User: What is the target, and where does the binder sit?

Advisor: It is a 4Fe-4S dicluster domain-containing protein from Comamonadaceae, possibly just one domain of it. The site combines short helices with cysteine-bearing loops and a positively charged loop.

User: I am starting from a 91-residue minibinder.

Target: MPDHLSKRTAVLPVIARNLCTGCGWCVAACPDHLLVLEVDGQRRKAAELPRPELCPGCGKCLPVCNFRAIRLVKRSAQVPAGGP

Starting binder: SNFNYFLGASSKEVRRFLLIAKDHAENFHLWLKENGVKSRREKRRKLRMMLRSMGKVMAREFVREMKRRFGLTVKEAKDIMKMVFEEVVLQ

A model of the two together, with the target as the first chain:
Amino acid sequence: MPDHLSKRTAVLPVIARNLCTGCGWCVAACPDHLLVLEVDGQRRKAAELPRPELCPGCGKCLPVCNFRAIRLVKRSAQVPAGGP
Amino acid sequence: SNFNYFLGASSKEVRRFLLIAKDHAENFHLWLKENGVKSRREKRRKLRMMLRSMGKVMAREFVREMKRRFGLTVKEAKDIMKMVFEEVVLQ
Repeated sequence: MPDHLSKRTAVLPVIARNLCTGCGWCVAACPDHLLVLEVDGQRRKAAELPRPELCPGCGKCLPVCNFRAIRLVKRSAQVPAGGP
Repeated sequence: SNFNYFLGASSKEVRRFLLIAKDHAENFHLWLKENGVKSRREKRRKLRMMLRSMGKVMAREFVREMKRRFGLTVKEAKDIMKMVFEEVVLQ
């Protein structure tokens, strides 16, 4: 059975903004440079993943977060590039 | 305050680091307020958690940049960060 959605791990990091202190350790730890600090809410910075489709789901951002703001969640099936 | 004293007494490079540290400390202070952290003991505990990984990340990723950009060793940078965060958060 072809699996057009089997390109990366089955999970993505999701940041709970209210738990994130904005320290930037996860941004520094991301080998693909996909995490950023963005201003929101009360104009404080917090980590975001603006392009989750580019993330391989490696999980390297988790162990550097001392506030447990990052969880790995199962990603939905990706739409294949060729179809429908 | 200690921040203002060191800001006036430090080199241009260290002043730049102090201002960066102050910005991060103010961001963390806002996080504490948003999360309802009010007691000094609880603020100190959260601050310790925030700073715990700093030495590892700095030593692995930023040793050359810390020395080149700011003229600081990792230990000096950690001491400055701790001082600035404590002053902003624990007053």

How do they meet?

Advisor: Every structure here, and every gain, loss or neutral effect, is a computational estimate rather than a measurement. The binder's second helix runs along target Asn18 to Thr21, Arg44 and Lys45. Its third helix meets target Cys23 and Phe67, while the following loop and fourth helix reach target Asn66, Trp25 and Ala28.

User: Should I expect the binder mutation F28D to leave binding intact, or change it?

Advisor: Change it, for the worse, in the prediction. Binder Phe28, on the second helix, rests against target Thr21. With aspartate there, no reliable binding arrangement emerges. A small, charged group is probably a poor substitute for a ring that covers nonpolar surface.

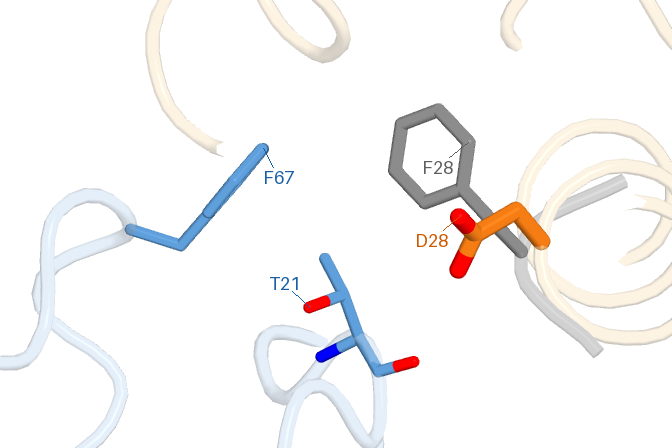
F28D laid onto the earlier pose near target Thr21 and Phe67, with the old side chain gray, the new one orange and target residues blue. Each close-up shows one of several predicted models, with close polar atoms joined by dashes; the text counts only contacts that most of the models share.

User: Does N27E improve complementarity at the interface?

Advisor: No, predicted binding worsens. Binder Asn27 hydrogen-bonds to the backbone of target Thr21 and Lys45 and lies against Arg44 and Lys45. Glutamate might seem suited to those basic neighbours, but it is longer and cannot donate a hydrogen bond, which may explain why the candidate has no dependable pose.

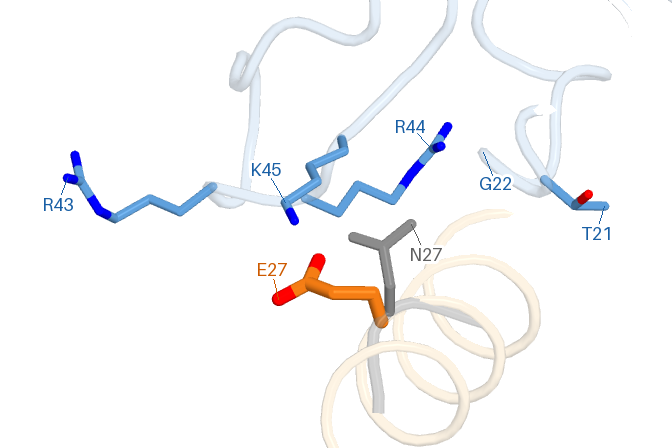
N27E laid onto the earlier pose, with target Thr21, Arg44 and Lys45.

User: Does M50G give better affinity than the running best has?

Advisor: No, the expected affinity is poorer. Binder Met50, on the third helix, touches target Cys23 and Phe67, and the glycine candidate cannot be placed with confidence. Removing the side chain probably leaves a gap and loosens the helix.

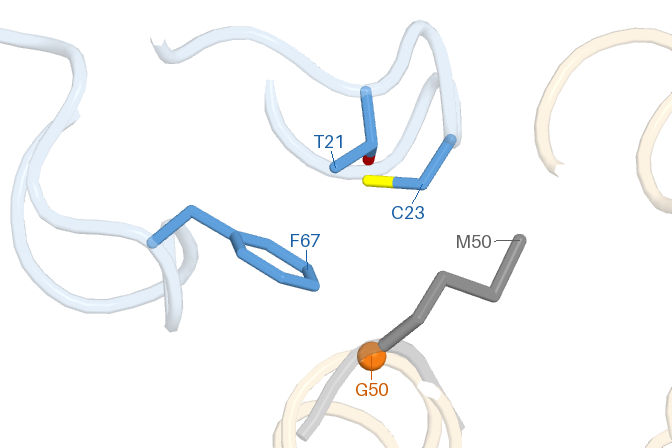
M50G beside target Thr21, Cys23 and Phe67.

User: Is F28Y a gain, a loss or neutral?

Advisor: A predicted loss. Tyrosine retains the ring that binder Phe28 sets against target Thr21, yet the modelled complex becomes uncertain. There may be no room or partner for the added hydroxyl.

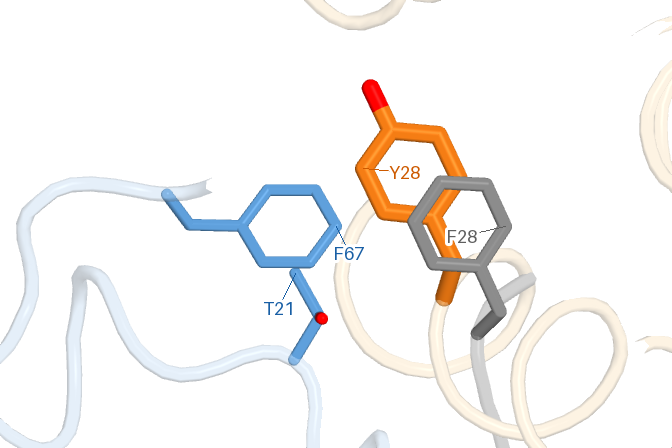
F28Y beside target Thr21 and Phe67.

User: How would you characterise the impact of E61R on the bound state?

Advisor: The modelled bound state is stabilised. Binder Glu61, on the fourth helix, has no lasting contact with the target. Arginine hydrogen-bonds to the backbone of target Ala28 and Cys30 and leans on Ala29, plausibly because it has the reach and the donor groups to meet backbone carbonyls. Binder Lys56 also gains a hydrogen bond to the backbone of target Pro63. This becomes the running best.

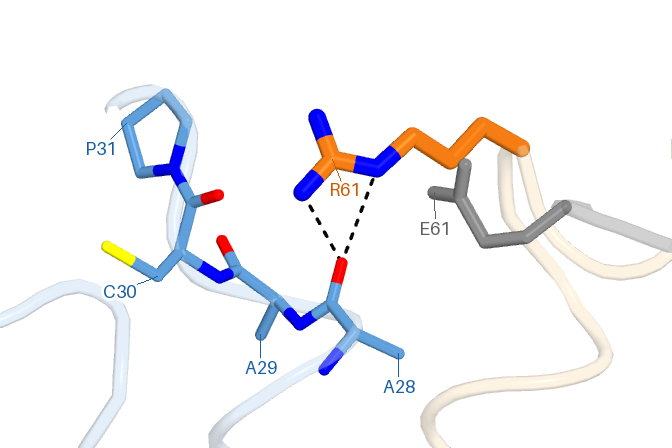
E61R with target Ala28, Ala29, Cys30 and Pro31.

User: Would you keep or drop a candidate with L30M, E34D and K46Y?

Advisor: Drop it; predicted binding suffers. On the binder's second helix, Met30 lies against target Arg44 as leucine does, while the shorter Asp34 retains glutamate's salt bridge to Arg44 but not its packing. On the third helix, Tyr46 contacts target Phe67, which lysine only grazes. Binder Arg61 also loses its hydrogen bond to target Ala28. No single mutation can be blamed.

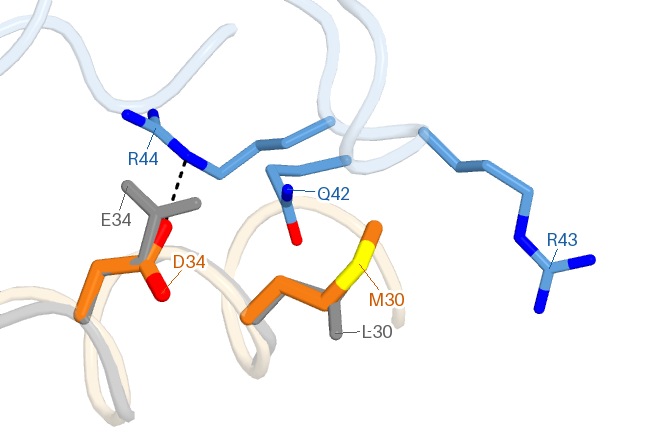
E34D and L30M with target Gln42, Arg43 and Arg44.

User: Should I expect K46F alone to change binding?

Advisor: Yes, the prediction is a change for the worse. Binder Phe46 settles against target Phe67, where lysine hardly reaches, so the contacts do not explain the decline. An added aromatic contact is not necessarily a benefit.

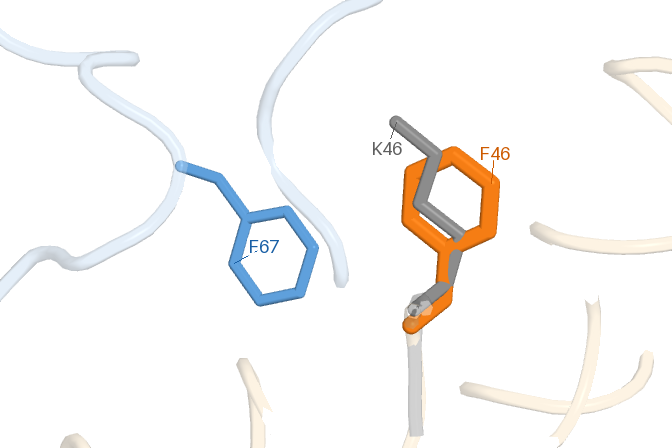
K46F beside target Phe67.

User: Does R61Y improve complementarity?

Advisor: Yes, computed binding improves. Binder position 61 trades its hydrogen bonds to target Ala28 and Cys30 for packing against Pro63 and Val64, a nonpolar patch that plausibly suits a ring. Binder His24 and Asn27 gain packing on target Cys23 and Arg44, respectively.

There are costs: binder Trp31 and Asn35 lose hydrogen bonds to target Cys20 and Asn18, and binder Met49 leaves target Phe67. On balance, the Tyr61 candidate is the new running best.

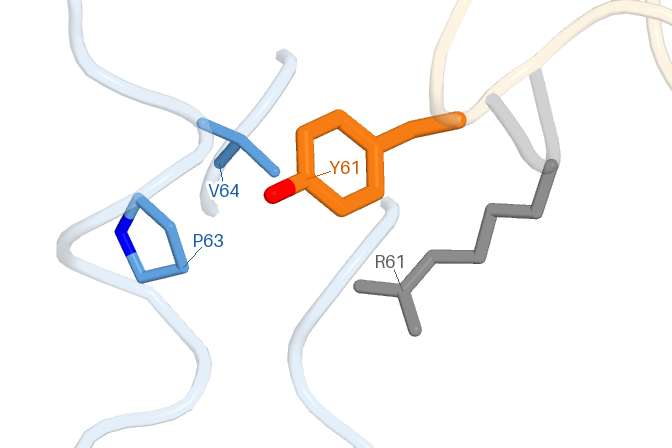
R61Y with target Pro63 and Val64, the old binder laid onto the new pose.

User: Does N27D give better affinity than the running best has?

Advisor: No, predicted affinity is much poorer, and no trustworthy pose remains. Aspartate matches binder Asn27 in size but swaps its amide for a charge. Together with N27E, this suggests that the target backbone at Thr21 and Lys45 needs a partner able to donate hydrogen bonds, despite the positive charges nearby.

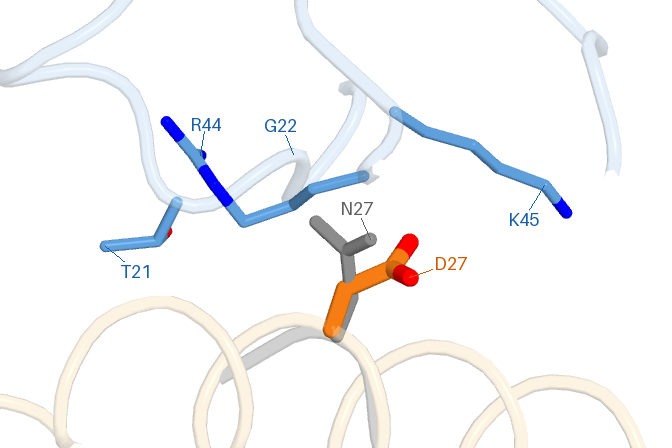
N27D laid onto the earlier pose, with target Thr21, Gly22, Arg44 and Lys45.

User: How would you label F28P: gain, loss or neutral?

Advisor: A large predicted loss, with no settled binding mode. Proline removes the binder's aromatic contact with target Thr21. It also lacks a backbone NH, so it probably distorts the helix carrying much of the interface.

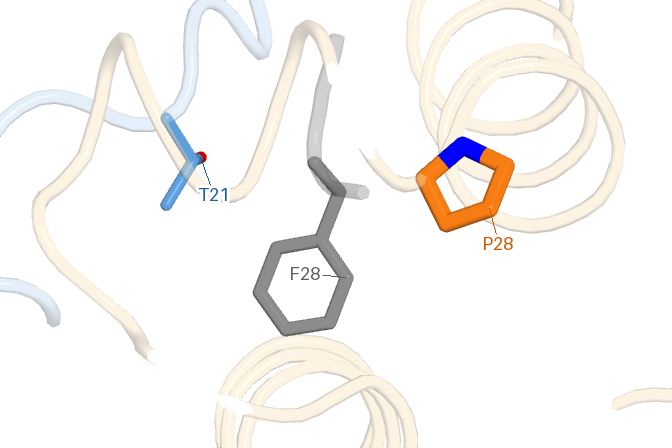
F28P laid onto the earlier pose beside target Thr21.

User: What do F28I, E34G and K56Q together do to the bound state?

Advisor: They strongly destabilise it in the model, leaving its geometry uncertain. Binder Ile28 offers target Thr21 a branched side chain in place of a flat ring, and Gly34 cannot form a salt bridge with target Arg44. Binder Lys56 has no persistent contact in the running best. The first two mutations are the likelier causes, but their effects cannot be separated.

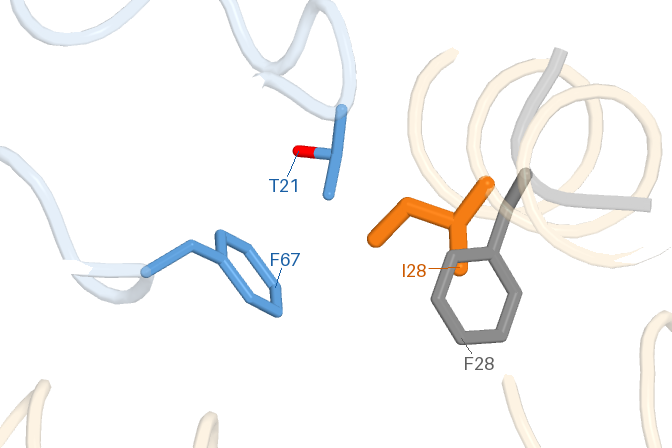
F28I beside target Thr21 and Phe67.

User: Would you keep or drop M50F with R60P and Y61E?

Advisor: Drop it; expected binding suffers badly, and no convincing complex forms. Binder Phe50 puts a rigid ring where methionine meets target Phe67. Binder Arg60 has no regular target contact, but proline there could disrupt the fourth helix. Binder Glu61 replaces the ring lying on target Pro63 and Val64 with a charge. Any of these could contribute.

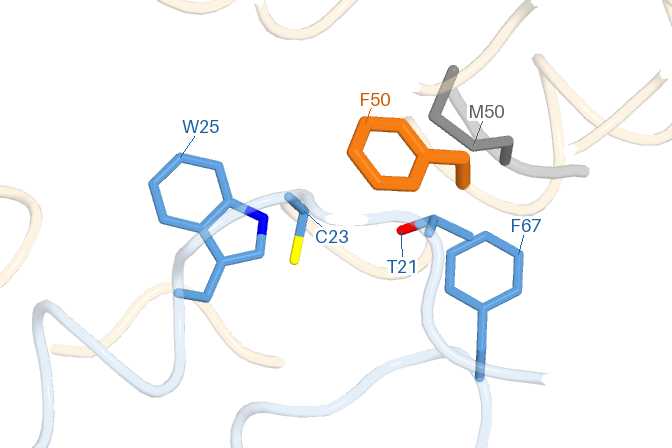
M50F with target Thr21, Cys23, Trp25 and Phe67.

User: Should I expect L30Q to leave binding intact, or change it?

Advisor: Leave it essentially intact, according to the prediction. Binder Gln30 lies along target Arg44 just as leucine does, so this contact seems to tolerate a polar side chain of similar length. The running best keeps Leu30.

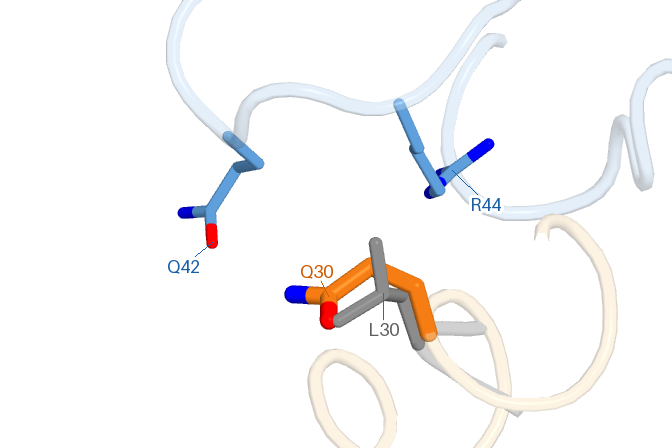
L30Q with target Gln42 and Arg44.

User: Do M50Q, S53V and M54R together improve complementarity?

Advisor: Yes, predicted binding improves greatly, and the pose shifts. Binder Gln50 keeps methionine's contact with target Phe67 and adds a hydrogen bond to Thr21. In the binder's loop, position 53 gives up serine's hydrogen bond to target Asn66 and, as valine, packs against Trp25. Position 54 leaves target Cys23 and Trp25, and as arginine it hydrogen-bonds to the Pro63 backbone while lying along Val64 and Asn66.

Binder Trp31 and Asn35 recover their hydrogen bonds to target Cys20 and Asn18, and the backbone of binder Met49 gains one to target Asn66. Binder His24 loses its packing on target Cys23, and binder Val57 leaves target Trp25 and Val64.

The loop appears to swap roles, with valine covering the aromatic surface and arginine reaching the backbone, though this comparison cannot divide the credit. All three mutations enter the running best.

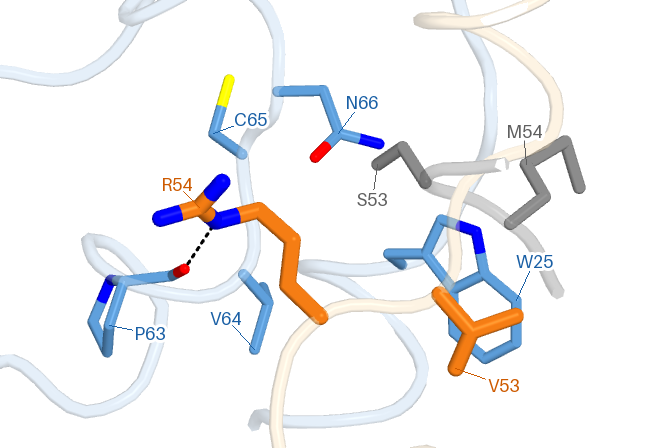
M54R and S53V with target Trp25 and Pro63 to Asn66, the old binder laid onto the new pose.

User: Does Y61R now give better affinity than the running best has?

Advisor: No, computed affinity is about equal. In the shifted pose, binder Tyr61 rests on target Ala28, and arginine hydrogen-bonds to that residue's backbone instead. Tyrosine's earlier advantage may have depended on its reaching target Pro63 and Val64. Tyr61 stays.

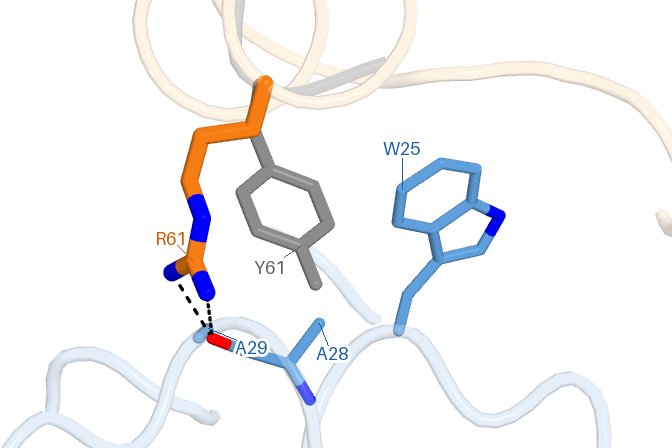
Y61R with target Trp25, Ala28 and Ala29.

User: Is R54M a gain, a loss or neutral?

Advisor: A large loss in the prediction. Binder Met54 touches target Cys23, giving up arginine's hydrogen bond to Pro63 and its packing on Val64 and Asn66. The pose moves, bringing binder Val53 against target Asn66 and Phe67, and binder Val57 against target Trp25. Meanwhile, binder Trp31 leaves target Phe67, and the backbones of binder Met49 and Arg52 lose their hydrogen bonds to target Asn66.

This lone reversal shows that Arg54 matters in this background, probably by holding the loop in register.

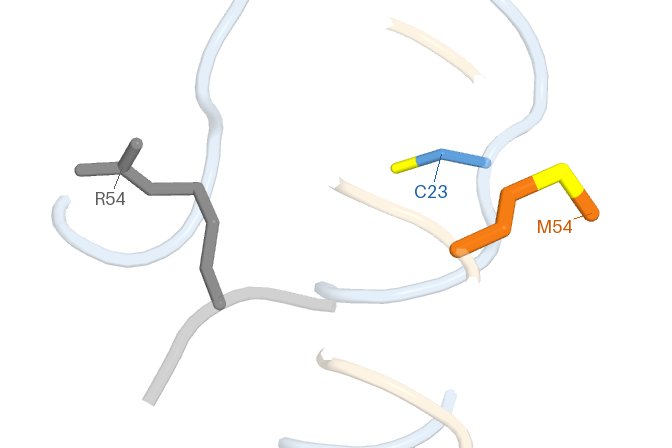
R54M beside target Cys23, the old binder laid onto the new pose.

User: How would you characterise the impact of F28Q?

Advisor: The predicted bound state is greatly destabilised, with no clear placement for the binder. Glutamine could in principle hydrogen-bond to target Thr21, but binder position 28 seems to need phenylalanine's particular shape and nonpolar surface.

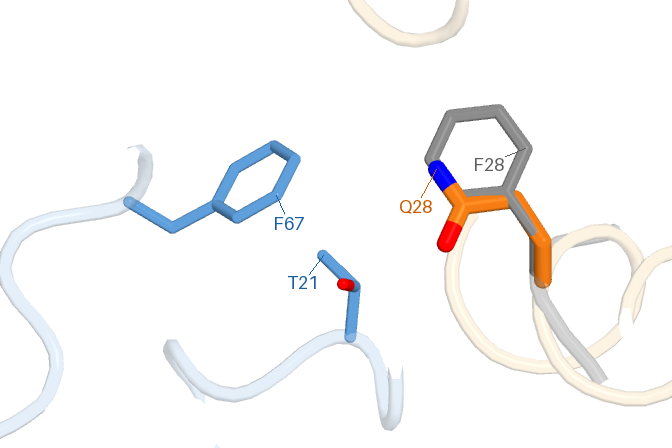
F28Q beside target Thr21 and Phe67.

User: Would you keep or drop H24P with F28R and M49S?

Advisor: Drop it; modelled binding falls sharply, and the pose is unresolved. Binder His24 only brushes target Gly22, Cys23 and Leu37, but proline may kink its helix. Binder Arg28 replaces the ring on target Thr21 with a charge. Binder Ser49 could retain the backbone hydrogen bond to target Asn66, but has little bulk to offer Phe67. Their individual shares are unknown.

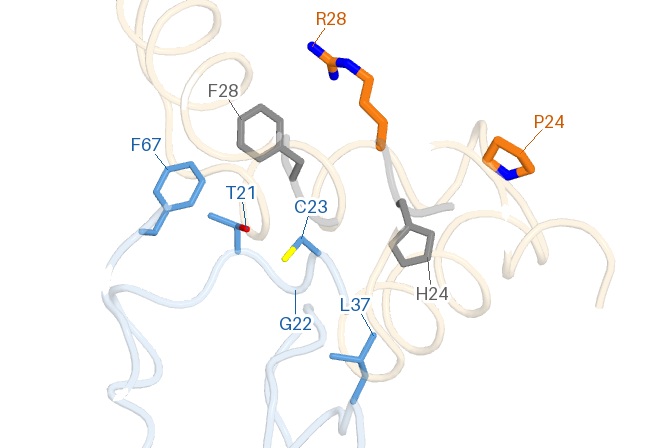
H24P and F28R laid onto the earlier pose, with target Thr21, Gly22, Cys23, Leu37 and Phe67.

User: Should I expect Q50F, V53S and R54M together to change binding?

Advisor: Yes, much for the worse, as predicted. Binder Phe50 packs against target Thr21, Cys23 and Phe67 but lacks glutamine's hydrogen bond. Binder Ser53 leaves target Trp25 for Asn66, while binder Met54 exchanges the Pro63 hydrogen bond for packing on target Cys23 and Trp25.

As the pose shifts, binder His24 gains contacts with target Gly22 and Cys23, and binder Val57 with target Trp25. However, binder Trp31 loses its hold on target Cys20 and Phe67, and binder Asn35 on target Asn18. Losing Arg54 is a likely contributor, given its effect alone.

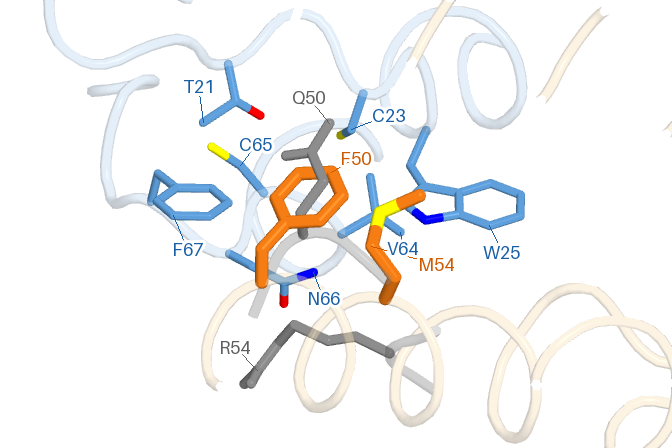
Q50F and R54M with target Thr21, Cys23, Trp25 and Val64 to Phe67.

User: Which design is best overall?

Advisor: The one carrying M50Q, S53V, M54R and E61Y relative to the start. It is predicted to bind far better than the starting design, through a confidently modelled interface.

Its sequence is: SNFNYFLGASSKEVRRFLLIAKDHAENFHLWLKENGVKSRREKRRKLRMQLRVRGKVMARYFVREMKRRFGLTVKEAKDIMKMVFEEVVLQ

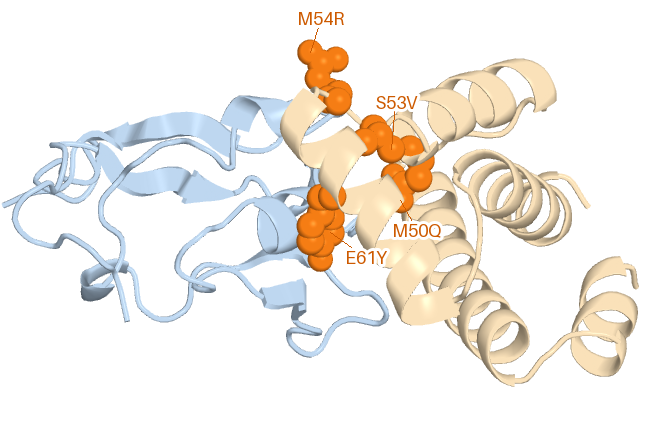
The whole final complex, with the target pale blue, the binder pale orange and side chains that differ from the start as orange spheres.

User: What does this target want from a binder?

Advisor: On the binder's second helix, the predictions favor a neutral amide at 27 for the backbone of target Thr21 and Lys45, and phenylalanine at 28 against Thr21. Binder Trp31 and Asn35 hold the target's Asn18 to Thr21 stretch, while binder Asp23 and Glu34 pair with target Lys45 and Arg44, although none of these four is varied alone.

Further along the binder, they favor the combination of Gln50 between target Thr21 and Phe67, a small nonpolar Val53 on target Trp25, and a long hydrogen-bond donor, Arg54, reaching target Pro63. Arg54 has the clearest individual support. There is latitude at binder position 30, where leucine or glutamine serves, and at 61, where tyrosine or arginine does.

The predictions argue against acids at binder position 27, any of the tested replacements for Phe28, glycine at 50, an aromatic ring at 46, a return to methionine at 54, and proline within the contacting helices.